The target was a polymerase nucleotidyl transferase domain-containing protein: MDKKAVEIAKDFMGRVGKDFRISRGILFGSRARDDYLLDSDIDLLIVSEDFKGIFFTERMSRMYDFWDYGIPLETLCYTPEEFEKKRMQIGTVREAVKEGIEII

The starting design was a 79-residue minibinder: QISKKDKKGSAKISKAFILRMLRRVLREAKIFKDDDGDDDDDEFFSKDQIEELKEKASYAKNAKEAMDIFTEFFRKRFQ

Computed backbone of the complex, before any changes:
């Protein structure tokens, strides 16, 4: 795992947590595994009840308000209800839960 | 083998990153339907619409601006 990415993600989640009640923060993708490239994205899965009623791309846009670390960020932003549904399906959320690193 | 050596004071956005963002956003649009693997491609954007979106996003100065462009584009589709 990329220890620098974990530290960045923790700092970022602390900033986001001032505006959004975060119940899960999961670093996933190549930086959670041993196969990342130097310029690979940081991939974060973020769960917050405060995403309810916010359009999916607007959730992602708001995350960039807290991001100034000079590494490309990609997020998946779900409510707890959406997260529980998604984790039961084959896909990115299920893999993130299985192989990701809990940040919070 | 080219690395990003400088941290750059701005998170300058690359075309490759815009395309990765767009790919993820398009998959989320499919997932927003309360569905059981709906892969009806007839309800997705045309090639011309996707190229228009890529061109608009290419003028974005940062990731947030690109994502806001995606948001406006997708809101029109999901009304």
């Amino acid at each position: 795992m990329d220890k620098k990415a974990v530290e960045i993600a923790k700092d970022f989640m602390g900033r986001v947590g001032k505006d959004f009640r975060i119940s899960r923060g999961i670093l996933f993708g190549s930086r959670a595994r041993d196969d990342y490239l130097l310029d690979s994205d940081i991939d974060l899965l973020i769960v917050s009840e405060d995403f309810k009623g916010i359009f999916f791309t607007e959730r992602m846009s708001r995350m960039y308000d807290f991001w100034d670390y000079g590494i490309p960020l990609e997020t998946l932003c779900y409510t707890p209800e959406e997260f529980e549904k998604k984790r039961m399906q084959i896909g990115t959320v299920r893999e993130a839960v299985k192989e990701g690193i809990e940040i919070i | 083998q080219i690395s990003k050596k400088d941290k750059k004071g701005s998170a300058k956005i690359s075309k490759a990153f815009i395309l990765r963002m767009l790919r993820r956003v398009l998959r989320e649009a499919k997932i927003f339907k309360d569905d059981d693997g709906d892969d009806d491609d007839d309800e997705f954007f045309s090639k011309d619409q996707i190229e228009e979106l890529k061109e608009k996003a290419s003028y974005a100065k940062n990731a947030k601006e690109a994502m806001d462009i995606f948001t406006e584009f997708f809101r029109k589709r999901f009304q």

Binder helix 1 ran from an acidic target patch (Asp41, Asp43, Glu74) across a hydrophobic one (Phe56, Met60, Leu76, Tyr78). Binder helix 3 lay along the target's Phe55 to Asp65. All structures and binding outcomes here were computed, not measured. Each step made one or more swaps in the parent sequence, the best design up to that point.

## Step 1: Ile2 to Tyr

Introducing Tyr for Ile2 gave no shift in predicted binding, and the parent sequence stayed. In the binder's N-terminal loop, Ile2 had no stable partner. The larger Tyr reached target Ile71, but that contact apparently added little.

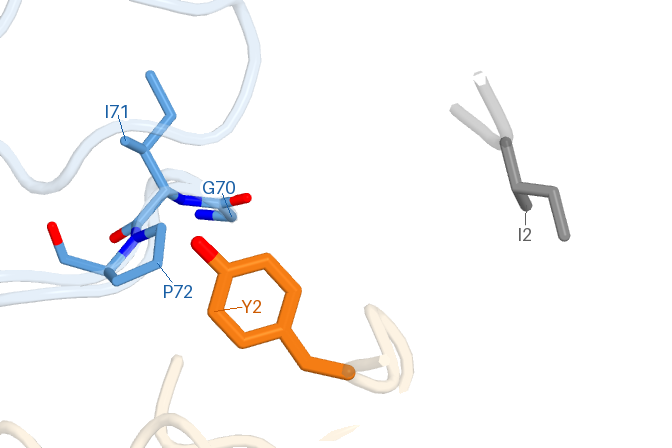
Ile2 to Tyr near target Gly70, Ile71 and Pro72, with the old binder overlaid on the new pose (old side chain gray, new orange, target blue). Here and below, any dashes link polar atoms that lie close in one sampled model; a bond that most other predictions lack is treated as absent in the text.

## Step 2: Phe78 to Leu

For Phe78 to Leu, the model expected binding to hold, and the swap was not kept. Both side chains, just beyond helix 3, rested against target Phe55, suggesting that an aliphatic group could stand in for the ring.

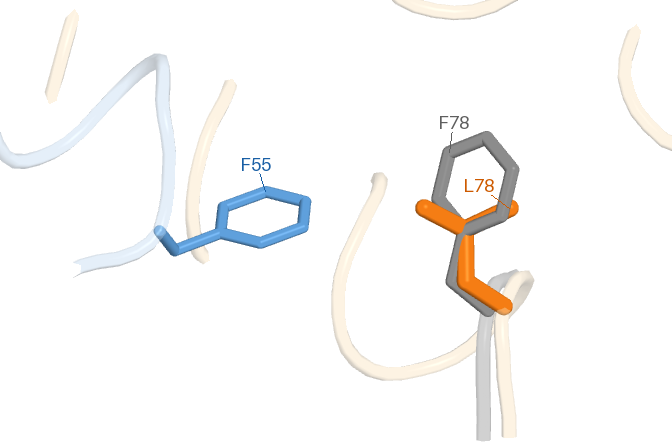
Phe78 to Leu beside target Phe55.

## Step 3: Lys64 to His

Swapping Lys64 to His left a far weaker predicted binder, which was discarded. From helix 3, Lys64 had hydrogen-bonded to target Ser61, lain against Tyr64 and formed a salt bridge with Asp65. His is shorter and mostly neutral, so it probably could not do the same, although its placement was too uncertain to tell.

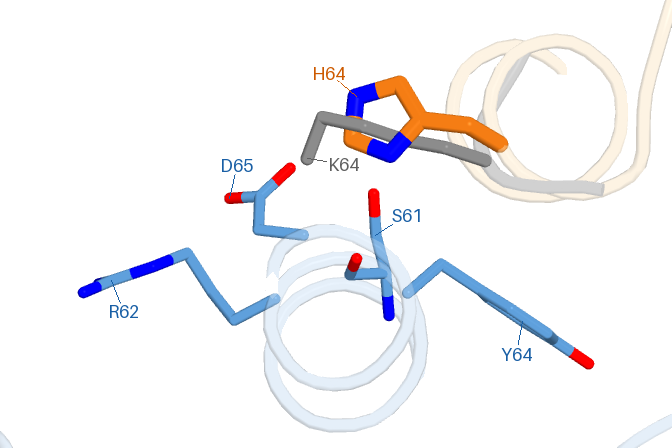
Lys64 to His among target Ser61, Arg62, Tyr64 and Asp65.

## Step 4: Gly9 to Asn

Changing Gly9 to Asn produced about the same predicted binding, so Gly stayed. Neither residue made lasting contact with the target from this loop position.

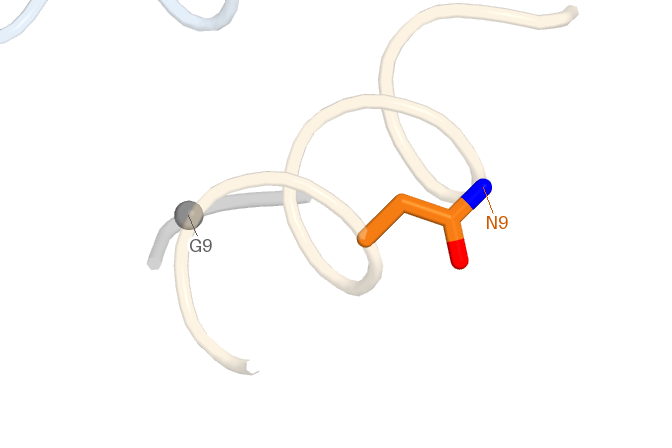
Gly9 to Asn, old binder overlaid, with no target residue near enough to draw.

## Step 5: Phe17 to Glu

With Phe17 to Glu, binding was expected to hold, and the parent sequence stood. The helix 1 ring had covered target Asp41, Pro72, Leu73 and Glu74. Glu touched only Pro72, and binder Arg20 lost its salt bridge to target Glu74. New packing elsewhere, on target Phe56 and Tyr64, may have compensated, or the ring may have contributed little.

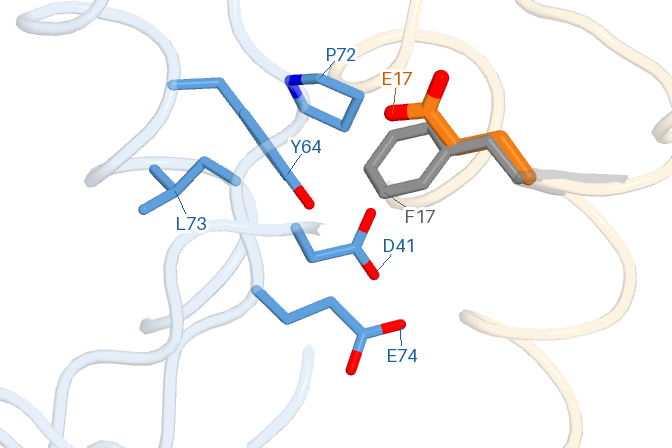
Phe17 to Glu near target Asp41, Pro72, Leu73 and Glu74.

## Step 6: Arg24 to Ile, Phe74 to Trp

Swapping Arg24 to Ile and Phe74 to Trp made a weaker predicted binder, and neither was kept. Arg24, on helix 1, had paired with target Asp43 and Glu74, whereas the short, uncharged Ile only grazed Glu74 and Leu76. On helix 3, Trp74 retained target Phe55 but lost Thr57. The missing salt bridges were a plausible cause, though neither swap was tested alone.

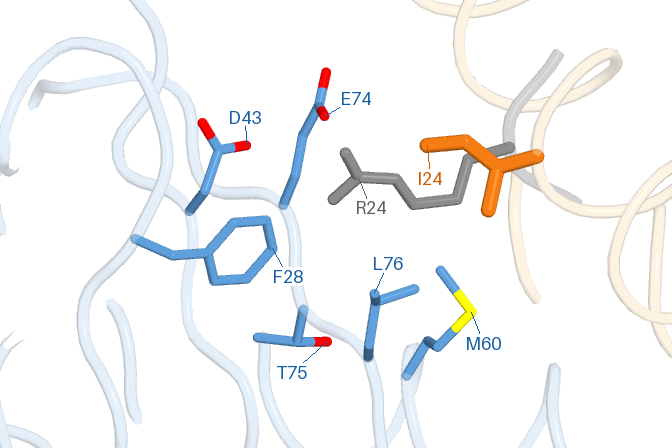
Arg24 to Ile facing target Asp43, Glu74 and Leu76.

## Step 7: Ser10 to Gly, Lys12 to Pro

Introducing Ser10 to Gly with Lys12 to Pro improved predicted binding, and both entered the parent sequence. Neither old loop residue had a steady partner. Pro12 had none either, and Gly10 merely brushed target Tyr64 and Trp67. Elsewhere, binder Ala11, Ala29 and Phe32 gained packing on target Gly70, Phe56 and Tyr78, respectively. Gly permits unusual backbone angles and Pro restricts the chain, so together they may have reshaped the loop.

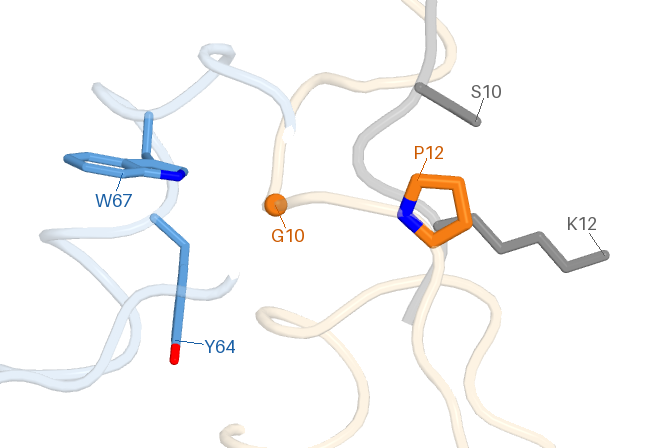
Ser10 to Gly and Lys12 to Pro, old binder overlaid, with target Tyr64 and Trp67.

## Step 8: Ala63 to Gln, Phe74 to Met

For Ala63 to Gln with Phe74 to Met, the model expected binding to fall, and both helix 3 swaps were dropped. Gln63 kept target Tyr64, reached Pro72 and hydrogen-bonded to the Leu73 backbone. Met74 held target Phe55 but lost Phe56, and binder Phe17 also shed contacts. The lost packing may have outweighed the gains.

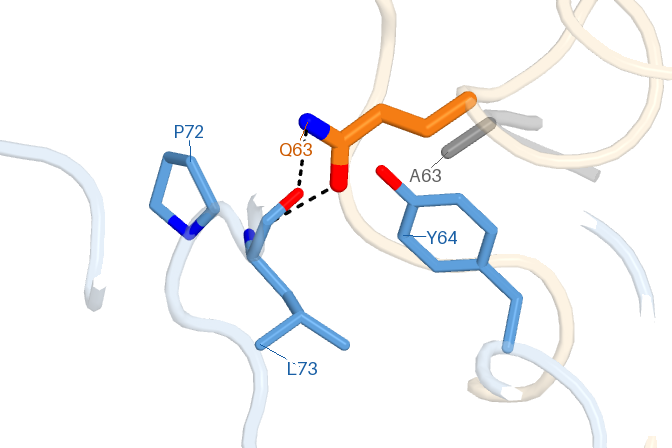
Ala63 to Gln beside target Tyr64, Pro72 and Leu73.

## Step 9: Arg20 to His, Met67 to Leu

Swapping Arg20 to His and Met67 to Leu left the binder weaker in the model, so the parent sequence stayed. On helix 1, His20 traded a salt bridge with target Asp41 for a hydrogen bond to Glu74. On helix 3, the branched Leu67 kept target Met60, Ser61 and Tyr64 but missed Thr57. Lost charge, shorter reach or both could have been responsible.

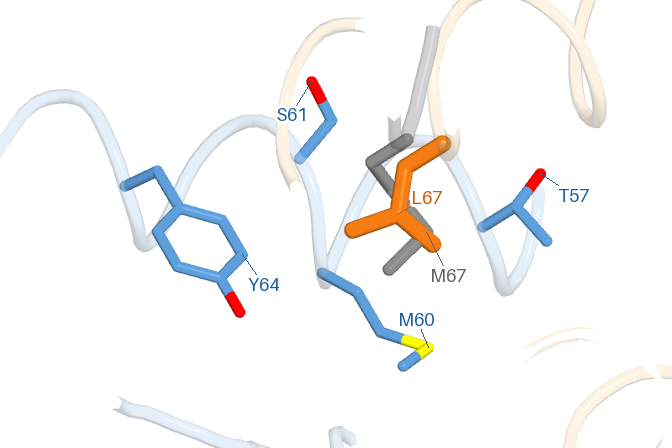
Met67 to Leu against target Thr57, Met60, Ser61 and Tyr64.

## Step 10: Arg20 to His, Phe74 to Gly

Introducing Arg20 to His with Phe74 to Gly brought a steep decline in predicted binding, and neither was retained. His20 again bonded to target Glu74, while Gly74 scarcely met target Phe55. The larger drop than in step 9 suggested a cost for removing the ring, or for placing flexible Gly in a helix.

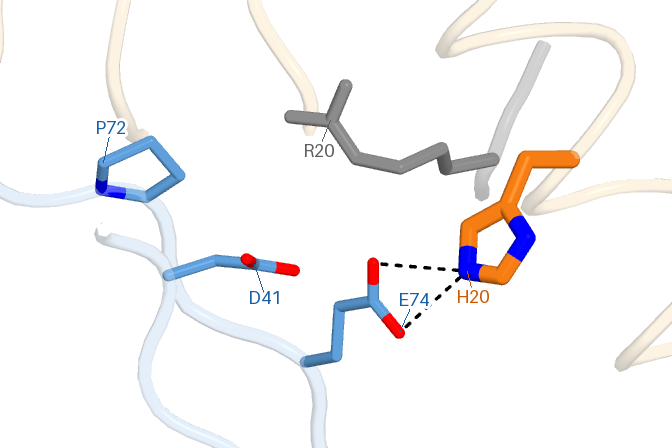
Arg20 to His near target Asp41, Pro72 and Glu74.

## Step 11: Ile2 to Tyr

For Ile2 to Tyr, now alongside binder Gly10 and Pro12, binding was expected to hold, and Ile stayed. Where Ile had no partner, Tyr skimmed target Leu38 and Asp39. This differed from its placement in step 1, suggesting a loosely held loop.

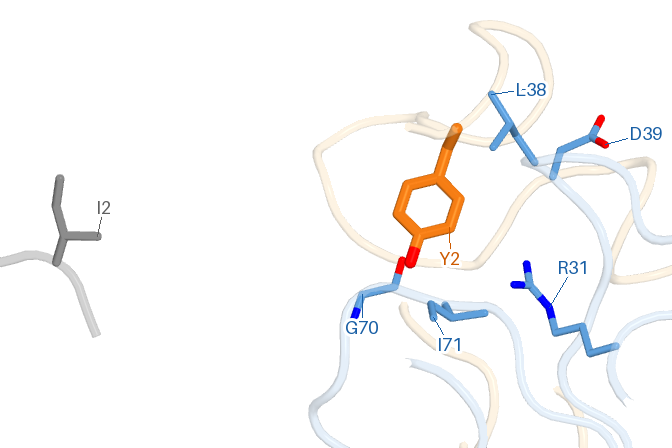
Ile2 to Tyr, old binder overlaid, near target Arg31, Leu38, Asp39 and Ile71.

## Step 12: Ala11 to Val, Met21 to Glu, Arg27 to Tyr, Phe78 to Leu

Swapping Ala11 to Val, Met21 to Glu, Arg27 to Tyr and Phe78 to Leu gave a far weaker predicted binder, and all were discarded. On helix 1, Met21 had leaned on target Tyr64, whereas Glu21 put a negative charge beside target Glu74. Binder Val11, Tyr27 and Leu78 made no steady contact, giving up target Gly70, a faint touch on Thr92, and Phe55 and Phe56. Charge repulsion was a likely contributor, but was not isolated.

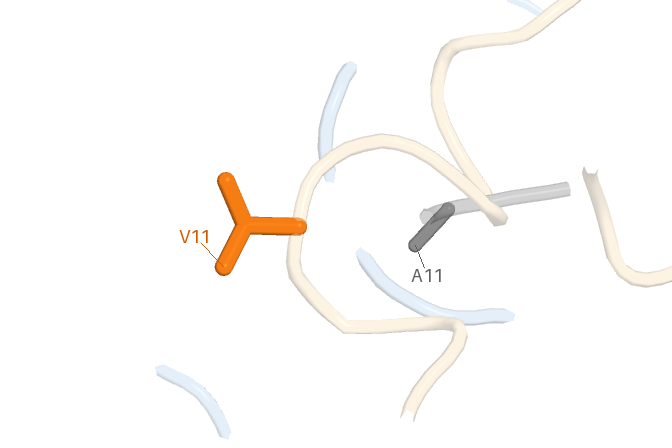
Ala11 to Val, old binder overlaid, with no target residue near enough to draw.

## Step 13: Phe17 to His

Changing Phe17 to His brought no real shift in predicted binding, so Phe stayed. His packed only against target Pro72 but hydrogen-bonded to the Leu73 backbone, perhaps an even trade for the broader packing of Phe.

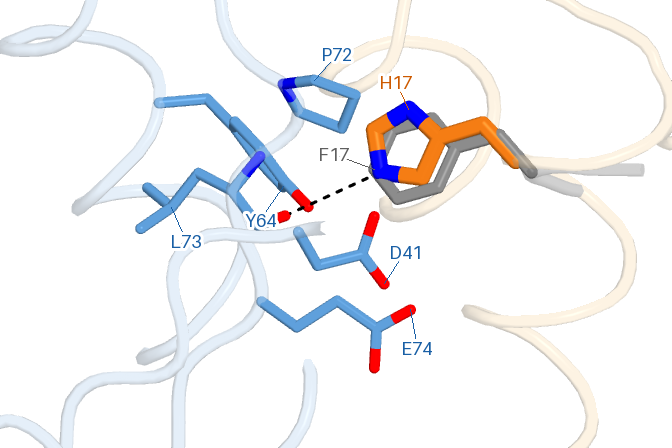
Phe17 to His near target Asp41, Pro72, Leu73 and Glu74.

## Step 14: Phe17 to Gln

For Phe17 to Gln, the model expected binding to hold, and the parent sequence was unchanged. Gln kept only target Pro72. Phe, Glu, His and Gln all shared that contact and fared alike, so the position appeared tolerant.

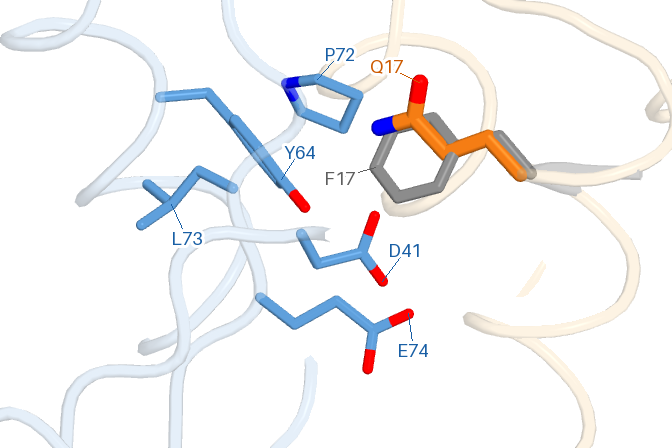
Phe17 to Gln near target Asp41, Pro72, Leu73 and Glu74.

## Step 15: Ile31 to Phe

Swapping Ile31 to Phe made a stronger predicted binder, which became the parent sequence. Near the end of helix 1, Ile had contacted only target Lys86. Phe spread across target Tyr78, Glu82, Lys85 and Lys86. Charged side chains have nonpolar stems, and together with the tyrosine these probably offered a good surface for a broad ring.

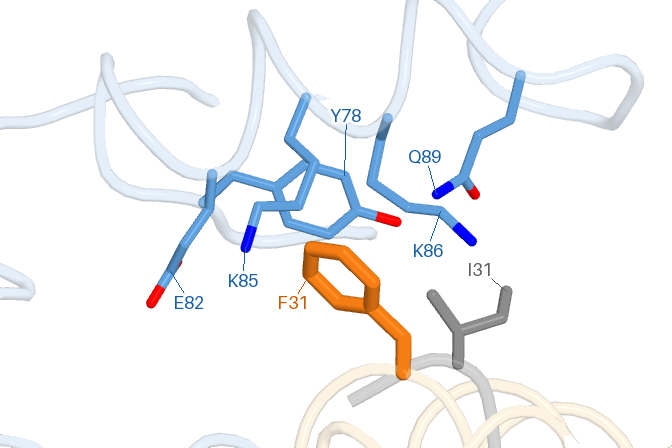
Ile31 to Phe among target Tyr78, Glu82, Lys85 and Lys86.

## Step 16: Ile2 to Tyr, Ser3 to Leu, Phe17 to Met, Ala63 to Gln

Introducing Ile2 to Tyr, Ser3 to Leu, Phe17 to Met and Ala63 to Gln improved predicted binding, and all were carried forward. Binder positions 2 and 3 had lacked stable partners. Now Tyr2 hydrogen-bonded to target Asp2 and Arg31 and nestled against target Lys4, Ile8 and Ile71. Binder Leu3, Lys5 and Gly9 paired backbone to backbone with target Gly70, Asp68 and Trp67.

Met17 kept only target Pro72, while Gln63 hydrogen-bonded to target Tyr64 and the Leu73 backbone. Anchoring the loop plausibly helped, but no single swap could be credited: Tyr2 alone had been neutral, and Gln63 had been part of a losing pair.

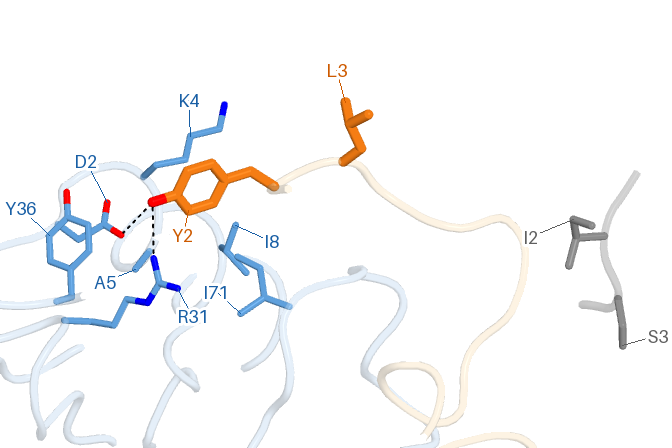
Ile2 to Tyr and Ser3 to Leu, old binder overlaid, with target Asp2, Lys4, Ile8, Arg31 and Ile71.

## Step 17: Leu3 to Phe, Arg24 to His, Val25 to Ile, Gln63 to Leu

For Leu3 to Phe, Arg24 to His, Val25 to Ile and Gln63 to Leu, the model expected binding to fall sharply, and none was kept. Binder Phe3 and Lys5 lacked the backbone bonds to target Gly70 and Asp68. His24 bonded to target Glu74 and Thr75 but gave up the Asp43 salt bridge. Leu63 kept only packing on target Tyr64, while Ile25 added target Thr57. The lost polar interactions probably outweighed the new contacts.

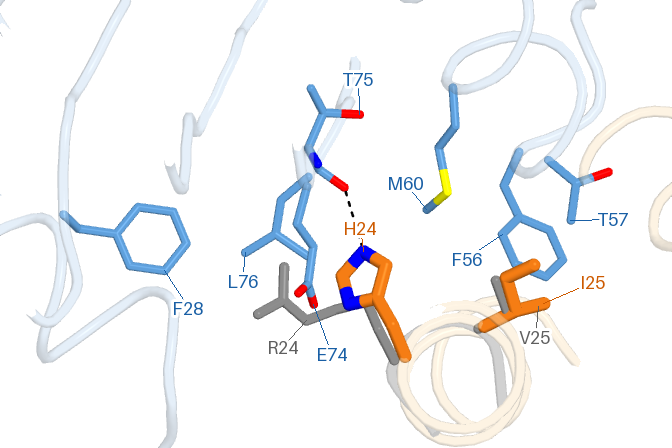
Arg24 to His and Val25 to Ile near target Phe56, Thr57, Met60, Glu74, Thr75 and Leu76.

## What the predictions favored

The best design, far stronger than the start in predicted binding, combined the swaps of steps 7, 15 and 16: QYLKKDKKGGAPISKAMILRMLRRVLREAKFFKDDDGDDDDDEFFSKDQIEELKEKASYAKNQKEAMDIFTEFFRKRFQ

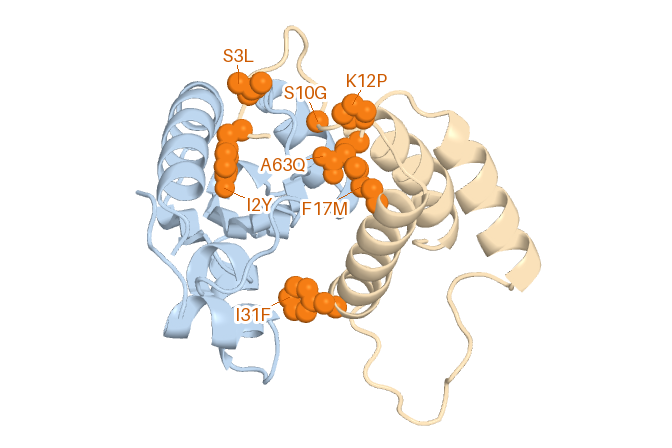
The final complex, with the target pale blue, the binder pale orange and side chains changed from the start as orange spheres.

On binder helix 1, the predictions favored long, positive side chains, Arg20 and Arg24, opposite target Asp41 and Asp43. They also favored a ring at binder position 31, beside target Tyr78, the only gain traced to a single swap. Binder position 17 accepted varied side chains that reached target Pro72.

On helix 3, they favored Lys64 against target Ser61 and Asp65, and hydrophobic Met67 and Phe74 over target Met60 and Phe55. In the N-terminal loop, Gly10 with Pro12 did well, as did Tyr2 and Leu3 when accompanied by Met17 and Gln63, with the loop backbone bonded along target Trp67 to Gly70.

The clearest swap to avoid was Lys64 to His. Evidence from combined swaps also argued against replacing binder Arg20, Arg24 or Phe74, placing an acid at binder position 21 near target Glu74, or loosening the loop's backbone pairing.